Student: The target is a LuxR family transcriptional regulator from Christensenella, possibly a single domain of it: MDSQKKKELIAGYKERKISGGVYMITNTKTGMRLLAAETNLEGSKNKFDFCIKTNLCSYPKLQEEWKRYGAQAFTFEVLDEIEKKDAQTLSSFQEDLEGLLSLRRAQYPQSSLY

The starting antibody Fv, numbered sequentially along each chain, is: VH: QVQLQESGAELVRPGASVKLSCKASGYDVDNLLINWVKQRPGQGLEWIGNIYDFRGLTNYNQKFKDKATLTVDKSSNTAYIQLSSPTSEDSAVYYCTRYVRSIYYWGQGTTLTVSA VL: DIQLTQSPALMSASPGEKVTMTCSASSSVNNIYWYQQKPRSSPKPWIYLTSNLASGVPARFSGSGSGTSYSLTISSMEAEDAATYYCQQTLNLPYTFGGGTKLELK

The predicted pose of the binder on its target:
């Protein structure tokens, strides 16, 4: 298998390997933050990128401030990222992610959380 | 303040396993996330992997998956990287970093020299 | 993997000159981190989340960019700014760094 073909196979595995995690969207003008855990971060990243590209916010909690401050006020940050292990059940994976989310939310003032 | 104290410089023979440490202190350590980064002399930075003190969750750069093993001791807030079967290509400075409130803080680095 | 390409690899600037260096990503990223490293020292946080200065970083530094194109700018070069600067992405595993821009005092 040549190196180009090998690189293509690695890219395919990366697409199929679902990483879950905790992400944070920050309104840089107000300091307000949305934290969420998802079993598939790729979808979360794509959703945010689409909102930026179209300037159409599909996050209900962000919509008023999105209109007021614009898409460029918002940033997306991955706080935690975990690949699900083959031997791990989906339920166990979800528990890990919910635990990480809880720890992350505790790091921020509750008044700054959407 | 966020502090990371790494273990001292190491000189090892090829094949002799080595374990480097990174002790975290300052700022709340209940959600410890430690990254490991390799820097060879005159070269750039490579991310090796990271470990969460929460349930010992790990991620590895595929390049280092068979070289590095990451562990953490919750009671001492110390993360470890163990390098298996070291060769001269493993001679480098190894940094640990800690993610706290959007910033990655760096330890002072540990120089590993693998003798020829 | 997301590759970060820094340009130029090496540059010089006289005191007072404006300096701009770039970090290009092979696919869209949401943010870039910048680090300053001097010889025999660890990298130091310099700019986080694209445009925020880390503690103690002089106001002459700024960061900007979006998508695949990011930059670090020094409005007026000072002697102590001579160092190597690295960019980093942490959007996708594995996390990756740029190859560095070495900035020398002319």
């Amino acid at each position: 298998m040549d190196s180009q073909k090998k690189k293509e196979l690695i890219a395919g595995y990366k697409e199929r390997k679902i990483s879950g995690g905790v992400y944070m969207i920050t309104n840089t003008k107000t300091g307000m933050r949305l934290l969420a855990a998802e079993t598939n971060l790729e979808g979360s990243k794509n959703k945010f990128d689409f909102c930026i590209k179209t300037n159409l916010c599909s996050y209900p909690k962000l919509q008023e401030e999105w209109k007021r401050y614009g898409a460029q006020a918002f940033t997306f940050e991955v706080l935690d990222e975990i690949e699900k292990k083959d031997a791990q059940t989906l339920s166990s994976f979800q528990e890990d992610l919910e635990g990480l989310l809880s720890l992350r939310r505790a790091q921020y003032p509750q008044s700054s959380l959407y | 303040q966020v502090q990371l104290q790494e273990s001292g410089a190491e000189l090892v023979r090829p094949g002799a396993s080595v374990k480097l440490s990174c002790k975290a202190s300052g700022y709340d350590v209940d959600n410890l996330l430690i990254n490991w980064v390799k820097q060879r002399p005159g070269q750039g930075l490579e991310w090796i992997g990271n470990i969460y003190d929460f349930r010992g969750l790990t991620n590895y750069n595929q390049k280092f998956k068979d070289k590095a093993t990451l562990t953490v001791d919750k009671s001492s807030n110390t993360a470890y990287i163990q390098l298996s079967s070291p060769t001269s290509e493993d001679s480098a400075v190894y940094y640990c970093t800690r993610y706290v409130r959007s910033i990655y803080y760096w330890g002072q680095g540990t120089t590993l020299t693998v003798s020829a | 993997d997301i590759q970060l390409t820094q340009s130029p690899a090496l540059m010089s600037a006289s005191p007072g000159e404006k300096v701009t260096m770039t970090c290009s990503a092979s696919s869209s990223v949401n943010n870039i981190y910048w680090y300053q490293q001097k010889p025999r020292s660890s990298p130091k946080p310099w700019i986080y989340l694209t445009s925020n200065l880390a503690s103690g970083v002089p106001a002459r530094f700024s960061g900007s960019g979006s998508g695949t194109s990011y930059s670090l700018t020094i409005s007026s070069m000072e002697a102590e700014d001579a160092a190597t600067y690295y960019c980093q992405q942490t959007l996708n595993l594995p996390y990756t760094f740029g190859g560095g821009t070495k900035l020398e005092l002319k």

Tutor: Every structure and binding effect here is computed, not measured.

Student: With H: and L: marking the antibody's heavy and light chains, and target residues unprefixed, does the first design gain or lose affinity? It has F to H at position H:54, R to Q at H:101 and Y to N at L:95.

Tutor: It is predicted to lose a great deal, and has no reliable pose. In the baseline, our best design so far, H:F54 lies against helical D96, G99, L100 and L103, H:R101 hydrogen bonds to the Q107 backbone, and L:Y95 grazes E81. Polar histidine may suit that largely nonpolar patch poorly, but the replacements cannot be separated.

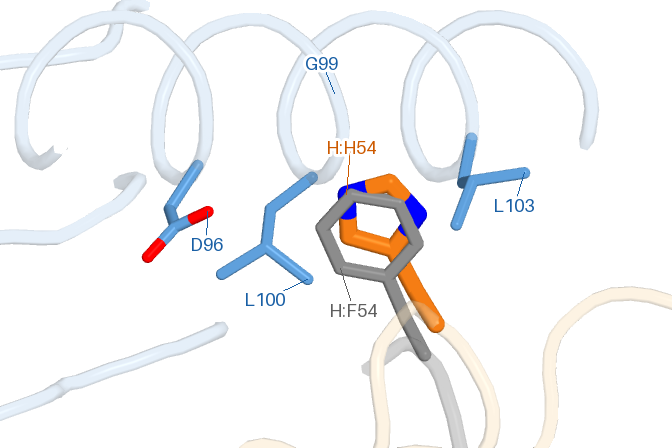
F to H at H:54 beside D96, G99, L100 and L103, with the old side chain gray, the new one orange and target residues blue. Dashes in these pictures mark polar contacts in a single prediction; a bond that most other predictions lack is treated as absent in the text.

Student: What follows from Y to K at position H:52, R to V at H:55 and Y to P at H:99?

Tutor: Predicted binding becomes much weaker, with no dependable placement. The design gives up H:Y52, which hydrogen bonds to D80 and the E81 backbone; H:R55, which forms a salt bridge with D96; and H:Y99, which hydrogen bonds to E77 and touches L79 and R104. Any of these losses could matter.

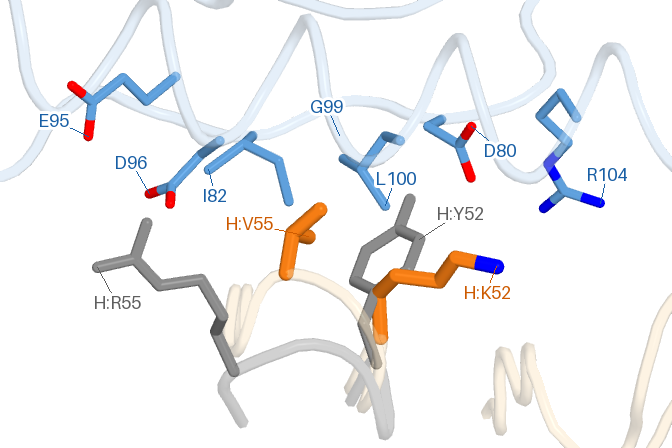
Y to K at H:52 and R to V at H:55, overlaid on the baseline pose near D80, I82, D96 and L100.

Student: How does Y to L at position H:52, alone, compare with the baseline?

Tutor: It falls far short in predicted affinity. Leucine still touches D80 and L100, but loses the tyrosine's contact with I82 and both its hydrogen bonds. The bonds from H:T58 to K85 and from H:N59 to the E83 backbone also disappear. This site seems to need a polar tip as well as bulk.

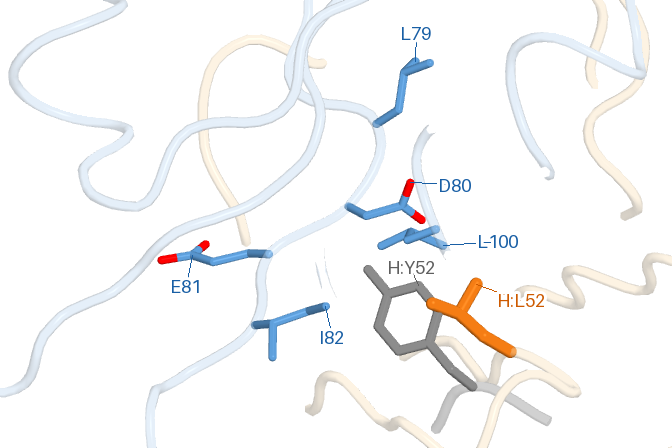
Y to L at H:52 among D80, E81, I82 and L100.

Student: What does N to E at position H:31 do to binding?

Tutor: It sharply weakens modelled binding. Both residues rest against L103, so the direct contact explains little. Elsewhere, H:R101 and L:Y33 pick up P109 and E77, while H:Y52 loses I82 and its bond to E81, and H:T58 loses K85. The longer, charged side chain may unsettle the neighbouring CDR-H2 loop.

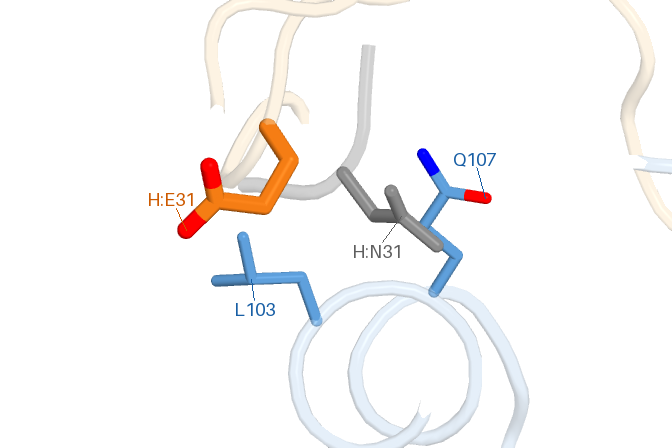
N to E at H:31 near L103 and Q107, with the old binder overlaid on the new pose.

Student: Is affinity gained or lost with N to D at position L:92?

Tutor: Much of it is lost in the prediction, and no convincing pose emerges. The asparagine hydrogen bonds to K45, which ought to welcome aspartate, so that contact offers no explanation. Repulsion from nearby E81 is one possibility.

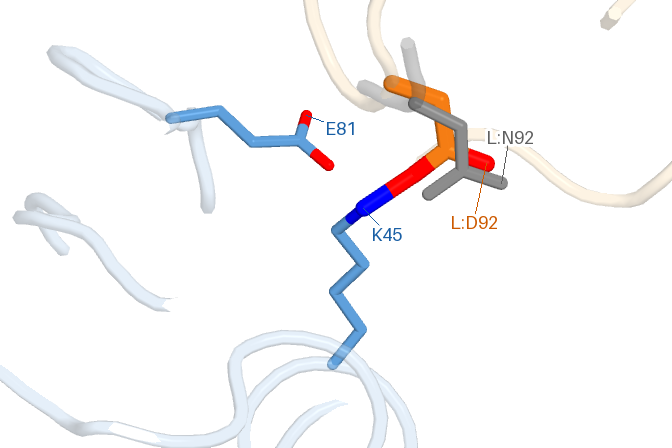
N to D at L:92 beside K45 and E81.

Student: What is the consequence of Y to H at position H:27, R to I at H:101 and P to Q at L:94?

Tutor: Computed binding becomes far weaker, and the pose is uncertain. H:Y27 only brushes Q107, H:R101 bonds to its backbone, and L:P94 has no lasting target contact. Removing proline could alter the shape of CDR-L3, but no single cause stands out.

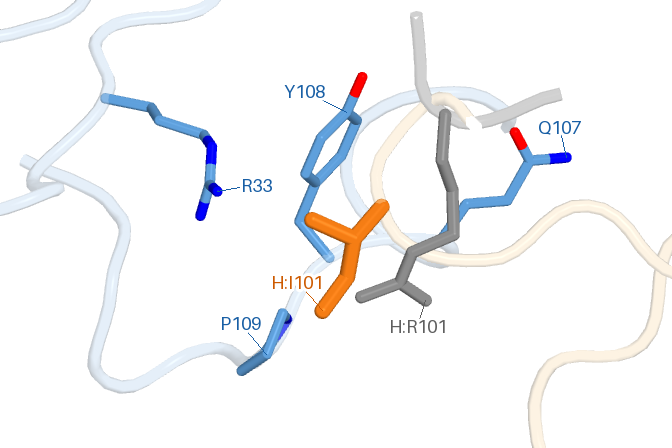
R to I at H:101 near R33, Q107, Y108 and P109.

Student: How does L to Y at position H:57 measure up?

Tutor: It is predicted to outperform the baseline by a wide margin, and replaces it. Leucine in this CDR-H2 position touches I82, D96 and L100. Tyrosine keeps the first two, trades L100 for K85, and hydrogen bonds to Q88 and D96. A ring with a hydroxyl seems well matched to a nonpolar surface with polar edges. H:R101 also gains contact with Y108, and the improvement comes despite lost hydrogen bonds to K85, E83 and D49.

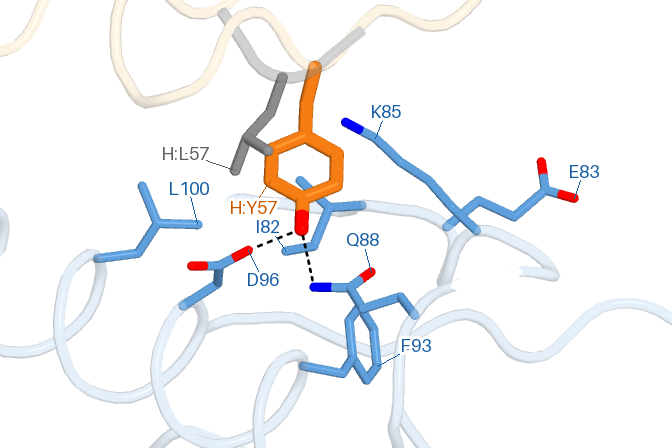
L to Y at H:57 among I82, K85, Q88, D96 and L100.

Student: What does N to Y at position L:30 do?

Tutor: Nothing notable; predicted binding holds steady, so the baseline stays. Tyrosine keeps the asparagine's contacts with F48 and F76 and adds packing and a hydrogen bond with D49. There appears to be room for a ring, but extra contacts need not bring a benefit.

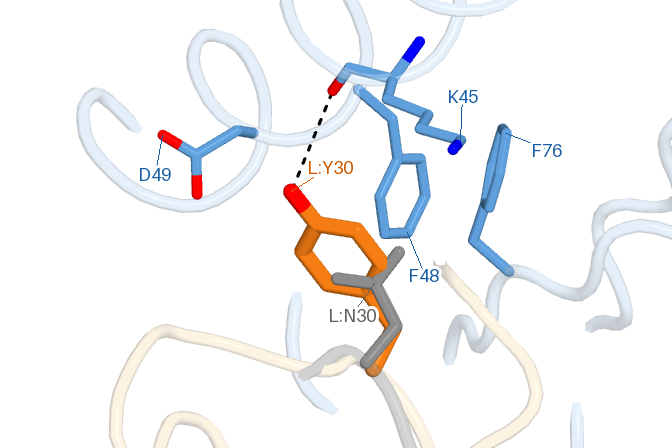
N to Y at L:30 beside K45, F48, D49 and F76.

Student: Does Y to M at position H:57 gain or lose affinity?

Tutor: It loses heavily in the model. Methionine touches I82, D96 and L100, as leucine does, without reaching K85 or hydrogen bonding to Q88 and D96. H:Y52 also loses its bond to D80. Nonpolar packing alone appears insufficient here.

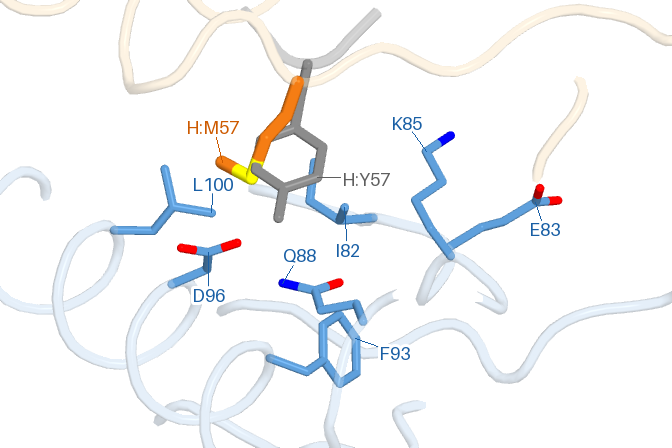
Y to M at H:57 among I82, K85, Q88, D96 and L100.

Student: What results from F to Y at position H:54, Y to N at H:57 and L to T at L:93?

Tutor: Binding is expected to become much weaker, with no trustworthy pose. Asparagine is probably too short to bridge Q88 and D96, a hydroxyl at H:54 may crowd the helix, and threonine offers less surface than leucine to E81. Their individual effects are unknown.

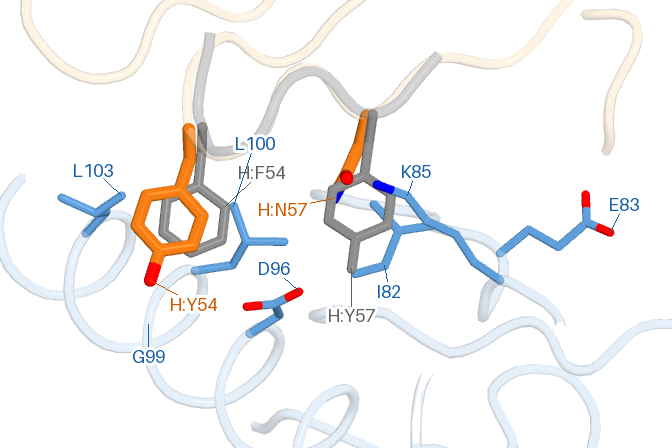
F to Y at H:54 and Y to N at H:57, overlaid on the baseline pose near I82, D96, L100 and L103.

Student: How does a design with Y to I at position H:27, N to D at H:31 and N to I at L:92 compare?

Tutor: It falls short in predicted affinity. H:D31 keeps L103 and adds a salt bridge with R104. However, H:I27 drops the hydrogen bond that tyrosine makes to the Q107 backbone in this baseline, and L:I92 merely grazes K45 instead of bonding to it. Those losses may outweigh the new charge pair.

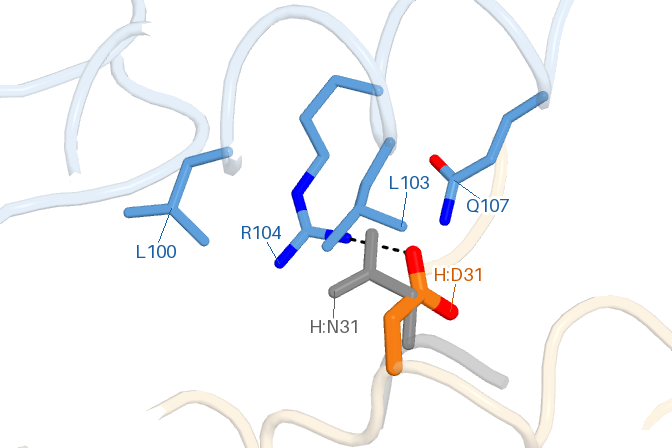
N to D at H:31 near L100, L103, R104 and Q107.

Student: What do Y to M at position H:57, S to Q at H:102 and N to D at L:92 do together?

Tutor: They greatly weaken computed binding and leave the pose unresolved. The original residues hydrogen bond to Q88 and D96, to E77, and to K45, respectively. Since H:M57 and L:D92 each fare badly alone, we learn little about the glutamine.

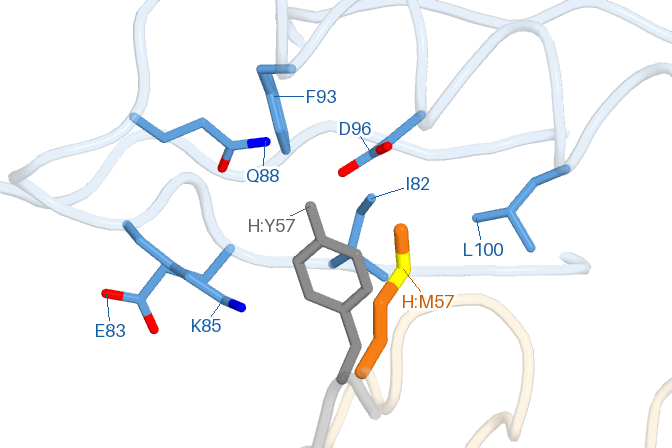
Y to M at H:57, overlaid on the baseline pose near I82, K85, Q88 and D96.

Student: Is there a gain or a loss with F to I at position H:54, Y to L at H:57 and N to F at L:92?

Tutor: A large predicted loss, without a credible pose. H:54 gives up the ring lying on the helix, and the other two replacements remove groups that hydrogen bond to Q88, D96 and K45. Reversing the tyrosine replacement at H:57 probably contributes.

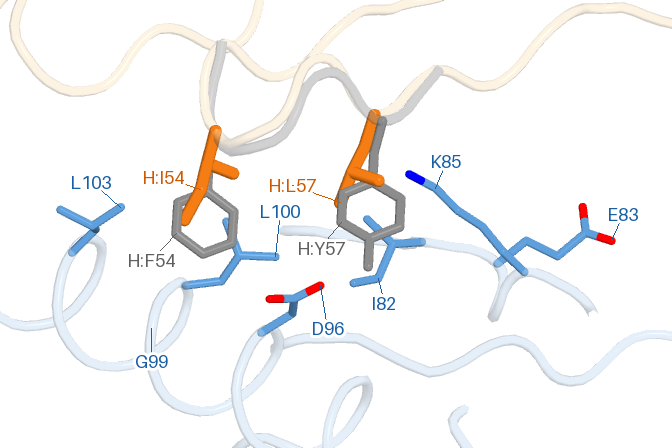
Y to L at H:57 and F to I at H:54, overlaid on the baseline pose near I82, D96, L100 and L103.

Student: What happens with D to S at position H:53, F to I at H:54 and Y to L at H:57?

Tutor: Modelled binding becomes much weaker. Neither residue at H:53 holds a target contact. H:I54 keeps only L103, losing D96, G99 and L100, while H:L57 returns to L100 but lacks the tyrosine's hydrogen bonds. Contacts with Y108, E77 and F76 are lost elsewhere. Isoleucine seems to cover the helix poorly, though its share of the decline is not isolated.

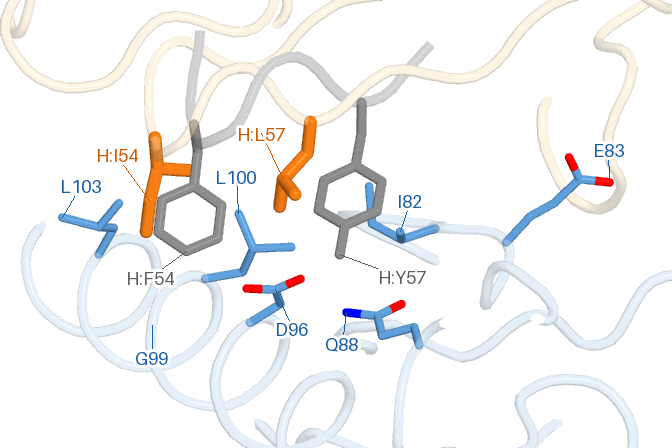
Y to L at H:57 and F to I at H:54 near I82, Q88, D96, L100 and L103.

Student: Where does S to A at position H:102 stand against the baseline?

Tutor: Below it in predicted affinity. Serine in CDR-H3 hydrogen bonds to E77 on a target strand, whereas alanine only skims M24, E77 and Y108. L:N31 also loses its bond to the F76 backbone, although L:N30 regains one to D49. The small hydroxyl probably helps anchor this region.

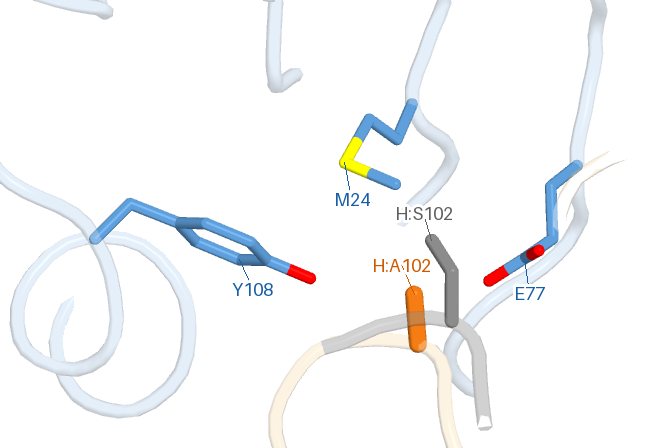
S to A at H:102 beside M24, E77 and Y108.

Student: What do Y to R at position H:99, R to G at H:101 and N to M at L:30 do to binding?

Tutor: They strengthen predicted binding, and all three enter the baseline. H:R99 still lies against L79 and exchanges tyrosine's bond to E77 for one to the L79 backbone, despite sitting near positively charged R104. H:G101 retains little of arginine's contact with Y108. L:M30 keeps F48 and F76 and adds K45, plausibly a good setting for a flexible nonpolar chain. The credit belongs to the combination.

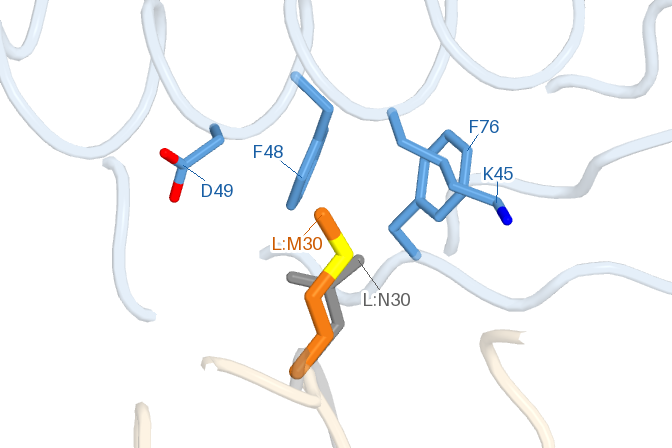
N to M at L:30 beside K45, F48, D49 and F76.

Student: Do N to I at position L:52, A to V at L:54 and N to S at L:92 gain or lose affinity?

Tutor: Neither; predicted affinity is about the same, and the baseline stays. L:I52 newly touches T28, L:54 remains away from the target, and L:S92 preserves the hydrogen bond to K45. Added contacts with Y108 and T26 bring no clear advantage. Serine appears able to stand in for asparagine in this combination.

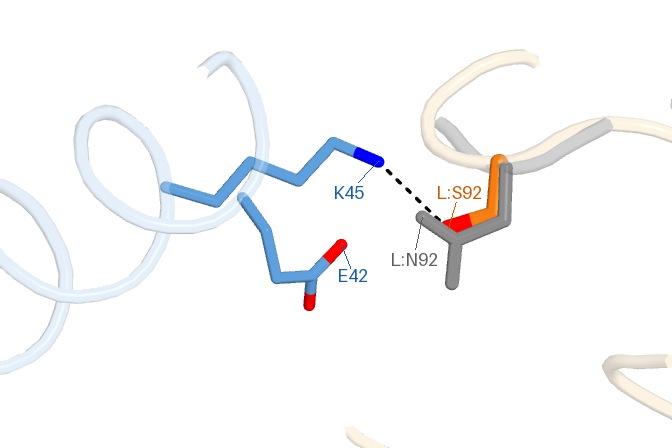
N to S at L:92 near E42 and K45.

Student: Which design is best overall?

Tutor: The one carrying H:Y57, H:R99, H:G101 and L:M30, which has a confidently modelled interface and is predicted to bind far better than the start: VH: QVQLQESGAELVRPGASVKLSCKASGYDVDNLLINWVKQRPGQGLEWIGNIYDFRGYTNYNQKFKDKATLTVDKSSNTAYIQLSSPTSEDSAVYYCTRRVGSIYYWGQGTTLTVSA VL: DIQLTQSPALMSASPGEKVTMTCSASSSVMNIYWYQQKPRSSPKPWIYLTSNLASGVPARFSGSGSGTSYSLTISSMEAEDAATYYCQQTLNLPYTFGGGTKLELK

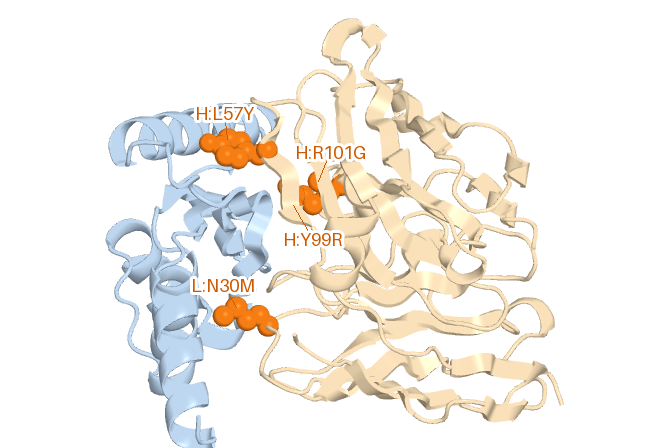
The final complex, with the target pale blue, the binder pale orange and side chains differing from the start as orange spheres.

Student: What does this target want from a binder?

Tutor: The predictions favor three aromatic residues in CDR-H2: H:Y52 bonding to D80 and E81, H:Y57 bridging Q88 and D96, and, on less direct evidence, H:F54 covering G99, L100 and L103. H:R55 supplies a salt bridge to D96, though it is never changed alone.

They also favor a small hydroxyl at H:102 for E77 and a neutral hydrogen bond partner at L:92 for K45. L:30 accommodates larger side chains against F48 and F76, with methionine favored together with H:R99 and H:G101.

They argue against aliphatic replacements for the tyrosines at H:52 and H:57, alanine at H:102, glutamate at H:31 and aspartate at L:92, even where a nearby positive charge makes an acid look attractive.